The target is CsdE, a bacterial sulfur acceptor protein. The site considered here combines several helices with neighbouring loops and presents a mixture of hydrophobic, polar and charged side chains.

The target sequence is: MPAALDELVEELRDADRQERIELLIDLANDLPPLPDRLSHHKDEAHRVPECQSPVFLFLEREGPKVRIFAEVPPEAPTVRGFVCLLVQGLDGATAAEILDVPNDLIQRTGMAELLGMQRASGLAGVLRRLKLMVARAESDDPASN

The starting binder is an antibody Fv: VH: QVQLQESGPGLVKPSETLSLTCTVSGFSVSDADWHWVRQAPGKGLEWLGVILVIGKTIYNTPFTSRLTISVDTSKNQFSLKLSSVTAADTAVYYCARISDSGFAHWGQGTLVTVSS VL: EIVLTQSPDFQSVTPKEKVTITCRASQSVSNYLHWYQQKPDQSPKLLIKHASQSVSGIPSRFSGSGSGTDFTLTINSLEAEDAATYYCQQSQKLPFTFGQGTKLEIK

Modelled complex:
Amino acid sequence: MPAALDELVEELRDADRQERIELLIDLANDLPPLPDRLSHHKDEAHRVPECQSPVFLFLEREGPKVRIFAEVPPEAPTVRGFVCLLVQGLDGATAAEILDVPNDLIQRTGMAELLGMQRASGLAGVLRRLKLMVARAESDDPASN
Amino acid sequence: QVQLQESGPGLVKPSETLSLTCTVSGFSVSDADWHWVRQAPGKGLEWLGVILVIGKTIYNTPFTSRLTISVDTSKNQFSLKLSSVTAADTAVYYCARISDSGFAHWGQGTLVTVSS
Amino acid sequence: EIVLTQSPDFQSVTPKEKVTITCRASQSVSNYLHWYQQKPDQSPKLLIKHASQSVSGIPSRFSGSGSGTDFTLTINSLEAEDAATYYCQQSQKLPFTFGQGTKLEIK
Repeated sequence: MPAALDELVEELRDADRQERIELLIDLANDLPPLPDRLSHHKDEAHRVPECQSPVFLFLEREGPKVRIFAEVPPEAPTVRGFVCLLVQGLDGATAAEILDVPNDLIQRTGMAELLGMQRASGLAGVLRRLKLMVARAESDDPASN
Repeated sequence: QVQLQESGPGLVKPSETLSLTCTVSGFSVSDADWHWVRQAPGKGLEWLGVILVIGKTIYNTPFTSRLTISVDTSKNQFSLKLSSVTAADTAVYYCARISDSGFAHWGQGTLVTVSS
Repeated sequence: EIVLTQSPDFQSVTPKEKVTITCRASQSVSNYLHWYQQKPDQSPKLLIKHASQSVSGIPSRFSGSGSGTDFTLTINSLEAEDAATYYCQQSQKLPFTFGQGTKLEIK
């Protein structure tokens, strides 16, 4: 797990309930807007169907590194905070590092304590979608085959 | 199939606390953000606040000192308390939920009159 | 907070005509603008979400357009049942705000 993500996960896990809530809202407020070049490509191929809110993810290669961009509606702060956690923690990581992220990330952050079962499952689906997109991009890259 | 239903007293005296409950059916109160919106007679819609699924409350600025929104998971309900009411608080009160975007689910609304 | 100004406040219209209602935001709301219909003694009803996206169960004569600060609700071939008050609402920034409303009456 990349050091940036590990630090964020530890901070959330070590926080008490109220601090965890505030950290999550701070993350939601920190999600950068999409670059203009991507804002015109918000389609079903980039949508995260695991979320009811219209969440969009984009990947771009910079050599061995993966750039991650997202848009999340401001009216969905919980999803926005979790997506920001993934972006801040994983942007610029290698595909192998991203694929190595534990699938139980939500439990490791302590966020599962804040959520109902269906909401926690939906957020775990964002991570699964990201890893799937990374895996598909690796299959299409001649250097990885 | 999500259904929302407001309940509470229709008449409240000035300076007292207005208290309303929204009963949620067909959906767990623990799985969404829950909003309150009001409408004074003959006037437009005013957003009051929200309780997020993570438990954070966010209130519209004029109400920050008077408004409390809370959830009761055992009854699958959320509620509103507005303290120190005046005639200006007379309105139809709606509970509401955003589905993917916009308020797709509304209660029927309940009129609360503030009068001596 | 973001102020939404609708135009017109009131319009008396003939059935089968095209109706256009505008909403102007005091600052950009991107595409996070929604339209509602409210009939007397009823709850608001979501008509259009995200500026231009259709809502299941809403007649196709309702459409929305715009982004940023200028938005339009269009009713093609108005029907008598469309007599109502229409509101825009932004969800770009808390607090959420509504326009003042546009009342449509049938002539």

Every structure described here is a computed model, and every binding outcome is a prediction rather than a measurement. Numbering runs sequentially along each chain, with binder residues marked VH or VL. Each candidate is built from, and compared with, the best design so far, called the template.

The first candidate carries VH Asp33Phe, replacing a CDR-H1 aspartate that only grazes target Glu75 and Pro77. It is predicted to bind far less strongly than the template, which stays unchanged. No reliable pose emerges, and the aspartate's faint contacts do not explain so large a loss.

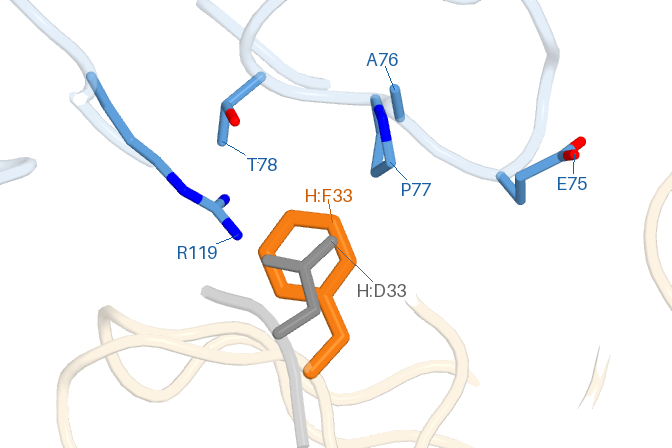
VH Asp33Phe is shown with the old side chain in gray, the new one in orange, and target residues including Glu75, Pro77 and Arg119 in blue. Each close-up shows one of several predicted models, with close polar atoms joined by dashes; a bond that most other predictions lack is treated as absent in the text.

VH Asp33Arg/VL Tyr32Trp changes the same aspartate along with a tyrosine that hydrogen-bonds to target Glu71 and rests against Pro73 and Pro74. The result is a much looser predicted binder, and it is set aside. With no dependable pose, the damage cannot be assigned to either mutation.

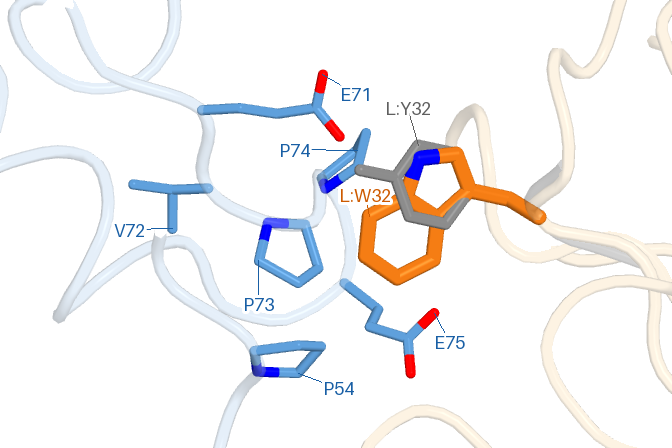
VL Tyr32Trp is overlaid on the template's pose beside target Glu71, Pro73 and Pro74.

VH Ile54Phe alters a CDR-H2 residue nestled among target Ile21, Leu24, Ile25, Thr78 and Leu114. The computed outcome is a large loss of binding, so isoleucine stays. The complex cannot be modelled with confidence. Phenylalanine is also hydrophobic, which suggests that this patch selects for size and shape too.

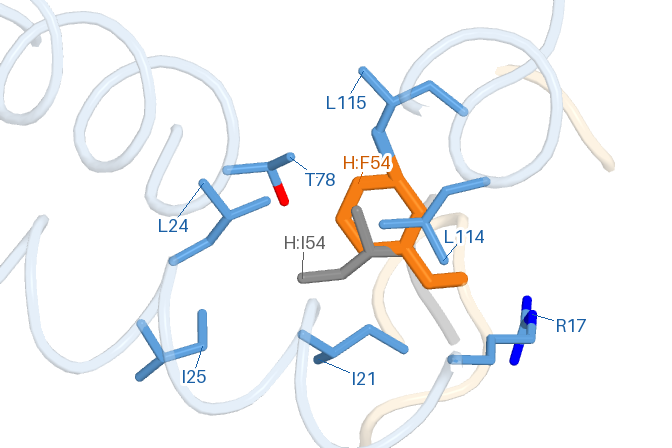
VH Ile54Phe is shown among target Ile21, Leu24, Ile25, Thr78 and Leu114.

VH Leu52Ile swaps a leucine lying against target Pro77 for its isomer. Computationally, this candidate binds comparably to the template, which is retained. Isoleucine still meets Pro77, probably doing the same job, although VH Val53 loses contact with target Leu115 and VH Ile54 with target Thr78.

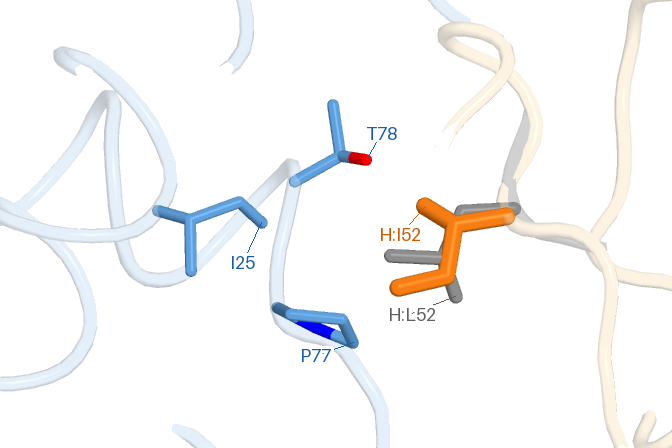
VH Leu52Ile appears with target Ile25, Pro77 and Thr78.

VH Asp33Pro returns to the aspartate at the edge of target Glu75 and Pro77. The variant is expected to bind far less strongly and is dropped. It has no trustworthy pose. Since two very different single replacements both fare badly, the aspartate may support the loop's shape or the local charge balance.

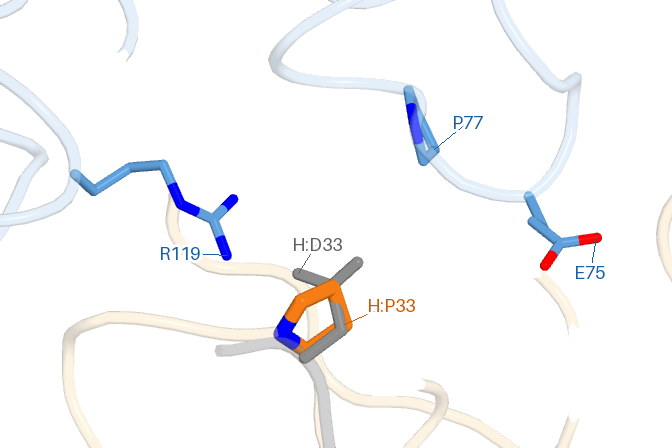
VH Asp33Pro is overlaid on the template's pose near target Glu75, Pro77 and Arg119.

VL Ser91Ala removes the hydroxyl from a CDR-L3 serine that touches and hydrogen-bonds to target Glu75. The resulting binder is predicted to be tighter and becomes the template. Alanine keeps the close contact, while VL His34 now hydrogen-bonds to Glu75. The smaller side chain may let the carboxylate settle against a better partner.

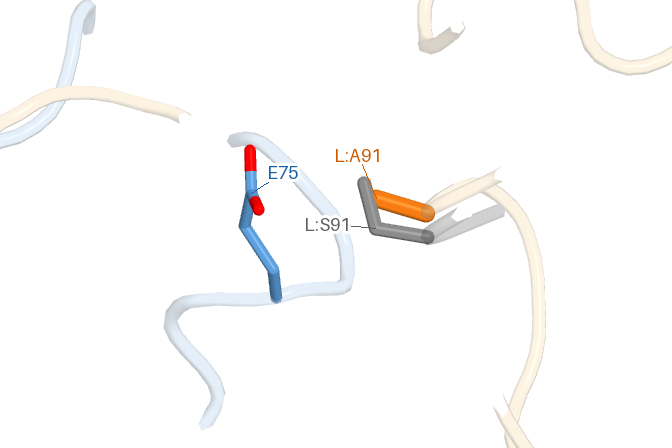
VL Ser91Ala is shown beside target Glu75.

VL Asn31Thr changes a CDR-L1 residue that just brushes target Lys42. The outcome is no real change in predicted binding, and the template stands. Threonine brushes Lys42 in the same way, and VL His50 loses its contact with target Pro54, apparently at little cost.

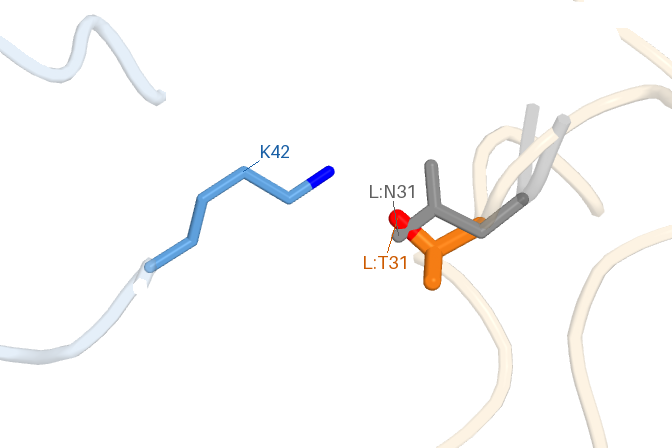
VL Asn31Thr is shown beside target Lys42.

VL His34Tyr replaces the histidine that now hydrogen-bonds to target Glu75. In the computation it compares very unfavorably with the template, so histidine remains. No convincing pose is found. The longer tyrosine plausibly cannot offer its hydroxyl from the same place and crowds the glutamate instead.

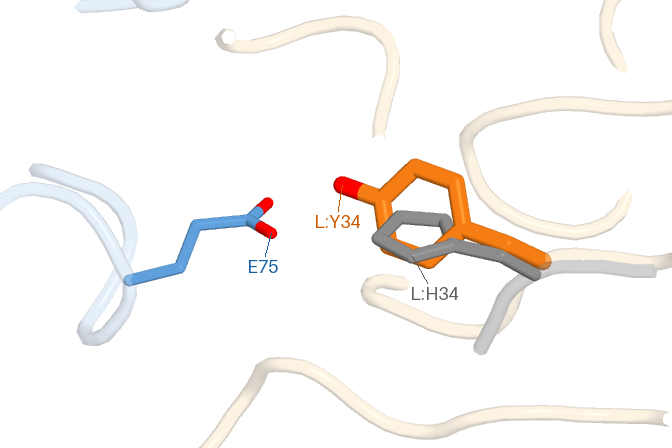
VL His34Tyr is overlaid on the template's pose next to target Glu75.

VH Ile98Lys/Ser101Arg puts two positive charges into CDR-H3, where the isoleucine lies against target Glu75 and the serine skims Pro54 and Glu75. This candidate is predicted to bind far less strongly and is discarded. Its pose is uncertain and neither mutation is tested alone, but a nearby acid evidently does not guarantee a fit for long, basic side chains.

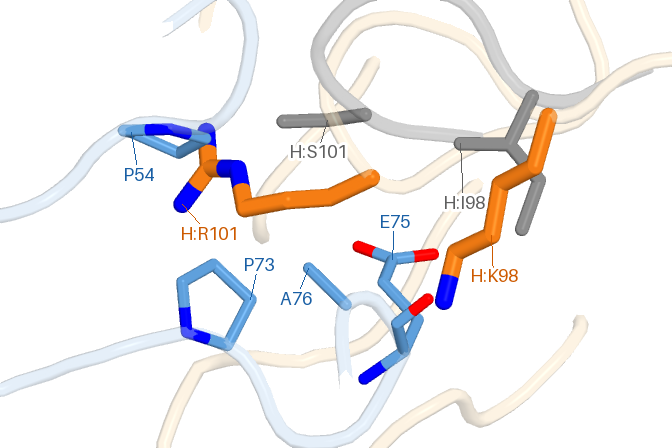
VH Ile98Lys/Ser101Arg is overlaid on the template's pose near target Pro54, Pro73 and Glu75.

VH Ile54Val/VL Ala91Arg shortens the isoleucine in the target's hydrophobic patch and enlarges the alanine beside target Glu75. The modelled binder is much looser, and neither mutation is kept. There is no reliable pose to inspect. Lost hydrophobic contact, crowding around Glu75, or both could be responsible.

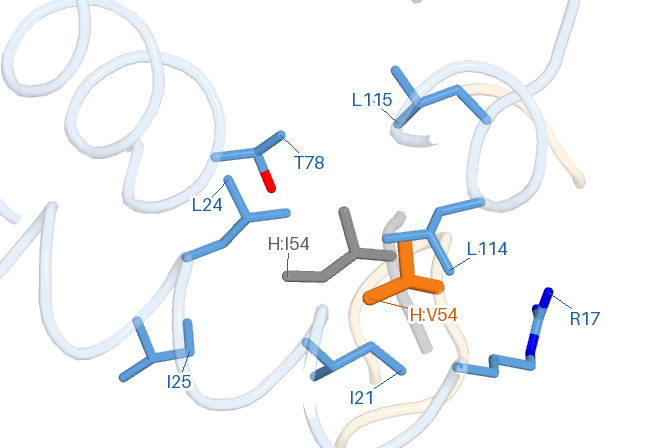
VH Ile54Val is overlaid on the template's pose among target Ile21, Leu24, Ile25 and Leu114.

VH Ser30Arg/Ala32Asp changes a CDR-H1 serine that grazes target Gly116 and an alanine with no consistent target contact. The predicted outcome is a gain in binding, and this becomes the template. The arginine lies along target Leu115 and Gly116 and hydrogen-bonds to the backbone of Leu114 and Leu115, while the aspartate forms a salt bridge with target Arg119. Together these seem to outweigh the contacts lost between VH Asp31 and target Gln118 and between VH Val53 and target Leu115, though each mutation's share is unknown.

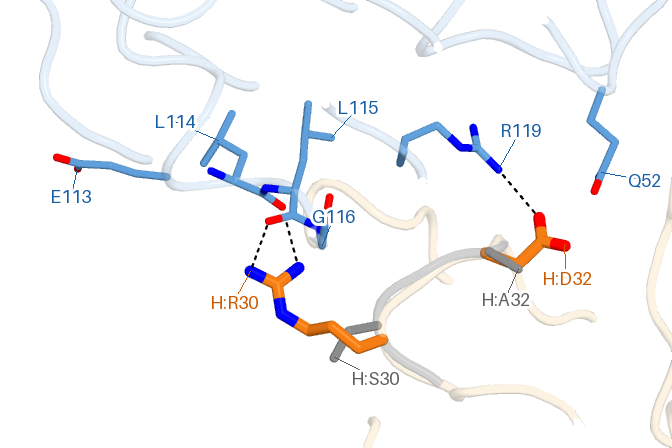
VH Ser30Arg/Ala32Asp appears with target Leu114, Leu115, Gly116 and Arg119.

VL Asn31Lys revisits the asparagine at the fringe of target Lys42. Computationally, it binds favorably compared with the template and is carried forward. The lysine makes a salt bridge with target Glu71, which may offset sitting near the like charge of Lys42. VL Tyr32 gives up its hydrogen bond to Glu71, while VL His50 meets target Pro73 and VH Val53 regains target Leu115.

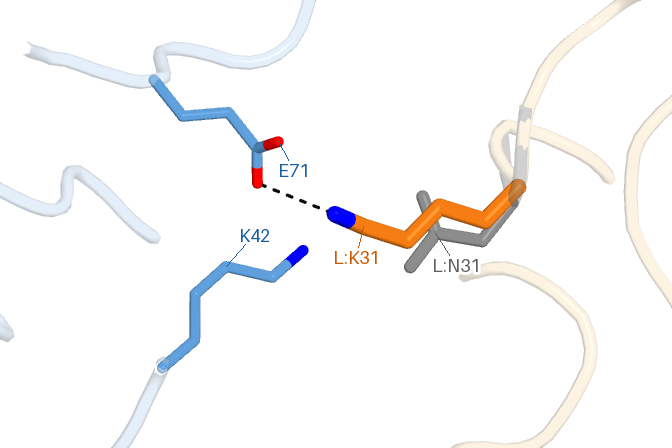
VL Asn31Lys is shown with target Lys42 and Glu71.

VH Ser99Tyr/VL Lys31Asn enlarges a serine that skims target Gln52 and removes the lysine paired with target Glu71. The variant is predicted to bind about as strongly as the template, which is kept. The tyrosine rests against Gln52, VH Asp32 gains a hydrogen bond to that glutamine, and the asparagine merely brushes target Lys42. Gains around Gln52 may balance the lost salt bridge.

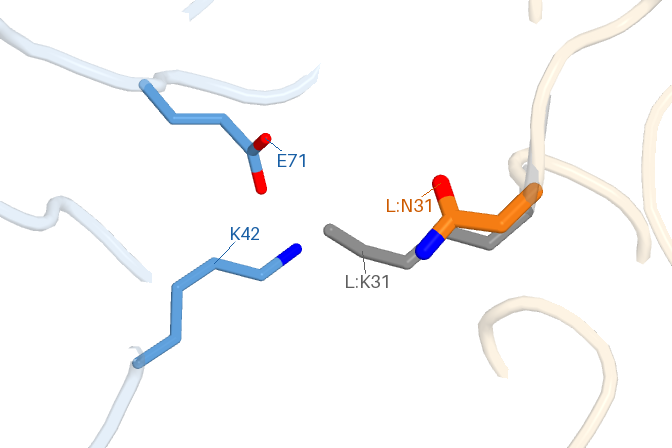
VL Lys31Asn is shown with target Lys42 and Glu71.

VH Gly102Glu adds a side chain to a CDR-H3 glycine that makes a backbone hydrogen bond with target Glu75. The resulting binder is computed to be much looser, so glycine stays. The new glutamate finds no lasting partner, VH Ile98 loses target Glu75, and VH Lys56 loses target Ile25. Charge repulsion or a distorted loop probably disturbs the fit around Glu75.

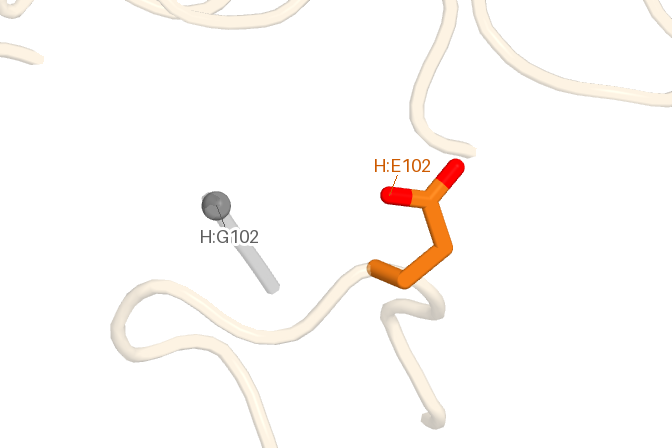
VH Gly102Glu is shown with the template laid onto the new pose and no target residue close enough to draw.

VH Phe27Tyr/Asp33Thr changes two residues with marginal contacts, the first to target Gln118 and the second to target Glu75 and Pro77. The outcome is a large predicted loss, and the template is unchanged. No dependable pose results. Earlier candidates make removal of the aspartate the likelier cause, but this pair does not isolate it.

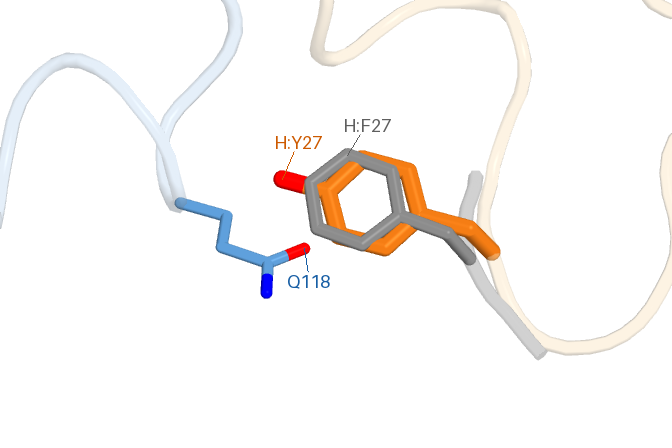
VH Phe27Tyr is shown beside target Gln118.

VH Ser99Tyr/VL Leu94Phe places aromatic rings at the serine skimming target Gln52 and at a CDR-L3 leucine with no persistent target contact. Its computed binding compares favorably, and it becomes the template. The tyrosine lies against Gln52 and the phenylalanine against target Pro77, a common pairing of aromatic and proline rings. VH Asp31 gains a hydrogen bond to the backbone of target Met117 and VH Asp100 a salt bridge with target Arg47, while VH Ile54 loses target Leu24. Both rings may help, but neither is tested alone.

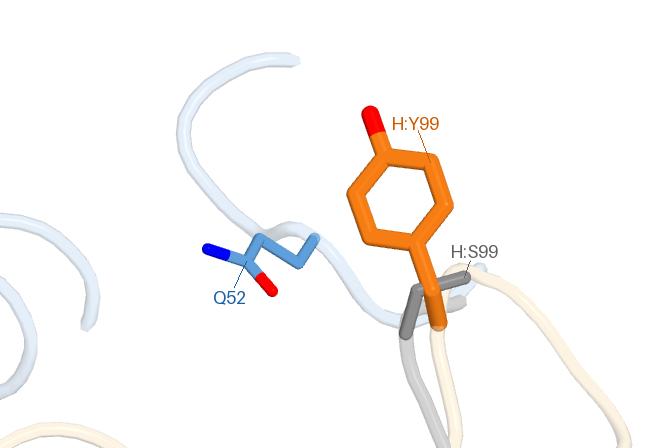
VH Ser99Tyr is shown beside target Gln52.

VL Lys31Asn/Lys93Gln neutralizes two lysines, neither of which holds a steady target contact in this template. The variant is expected to bind about as strongly, and the template stands. The asparagine grazes target Lys42 and the glutamine finds no regular partner. The earlier salt bridge to target Glu71 is already absent, so there is probably little to lose.

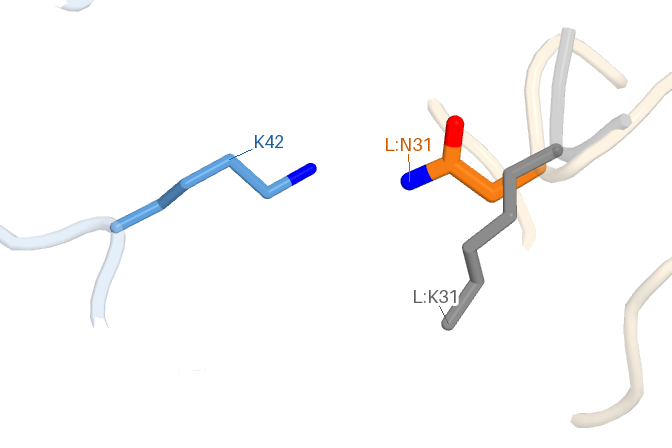
VL Lys31Asn is shown beside target Lys42.

The best design overall carries VH Ser30Arg/Ala32Asp/Ser99Tyr and VL Asn31Lys/Ser91Ala/Leu94Phe. It is predicted to bind far better than the start, and its interface is modelled with confidence.

Its sequence is: VH: QVQLQESGPGLVKPSETLSLTCTVSGFSVRDDDWHWVRQAPGKGLEWLGVILVIGKTIYNTPFTSRLTISVDTSKNQFSLKLSSVTAADTAVYYCARIYDSGFAHWGQGTLVTVSS VL: EIVLTQSPDFQSVTPKEKVTITCRASQSVSKYLHWYQQKPDQSPKLLIKHASQSVSGIPSRFSGSGSGTDFTLTINSLEAEDAATYYCQQAQKFPFTFGQGTKLEIK

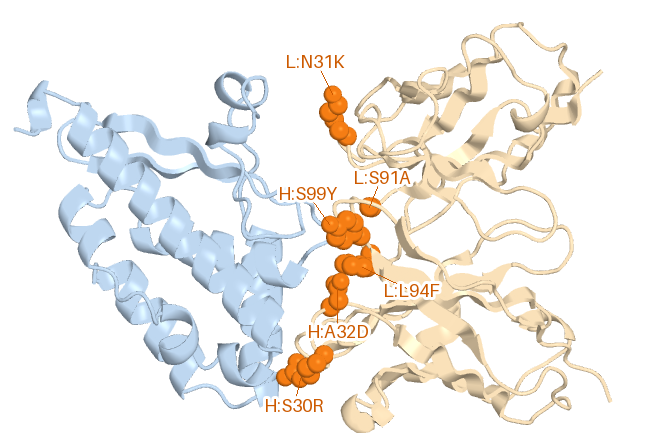
The whole complex shows the target in pale blue, the binder in pale orange, and side chains that differ from the start as orange spheres.

The predictions favor a close fit around target Glu75, with hydrogen bonds from VL His34 and the VH Gly102 backbone, a small residue at VL 91, and nonpolar walls from VH Ile98 and VL Phe96. They also favor branched aliphatic residues at VH 52 to 54 against target Pro77, Thr78, Ile21, Ile25, Leu114 and Leu115, with VH Lys56 alongside pairing with target Glu22.

Around this core, the preferred design grips target Leu114 to Arg119 with arginine at VH 30 and aspartates at VH 31 and 32, and pairs VH Asp100 with target Arg47. Aromatic rings at VL 32 and VL 94 cover the target's prolines, and another at VH 99 meets target Gln52. Lysine at VL 31 helps in one template but appears dispensable later.

The predictions argue against replacing VH Asp33, however slight its contacts look, against phenylalanine at VH 54, and against adding bulk or charge of either sign around target Glu75.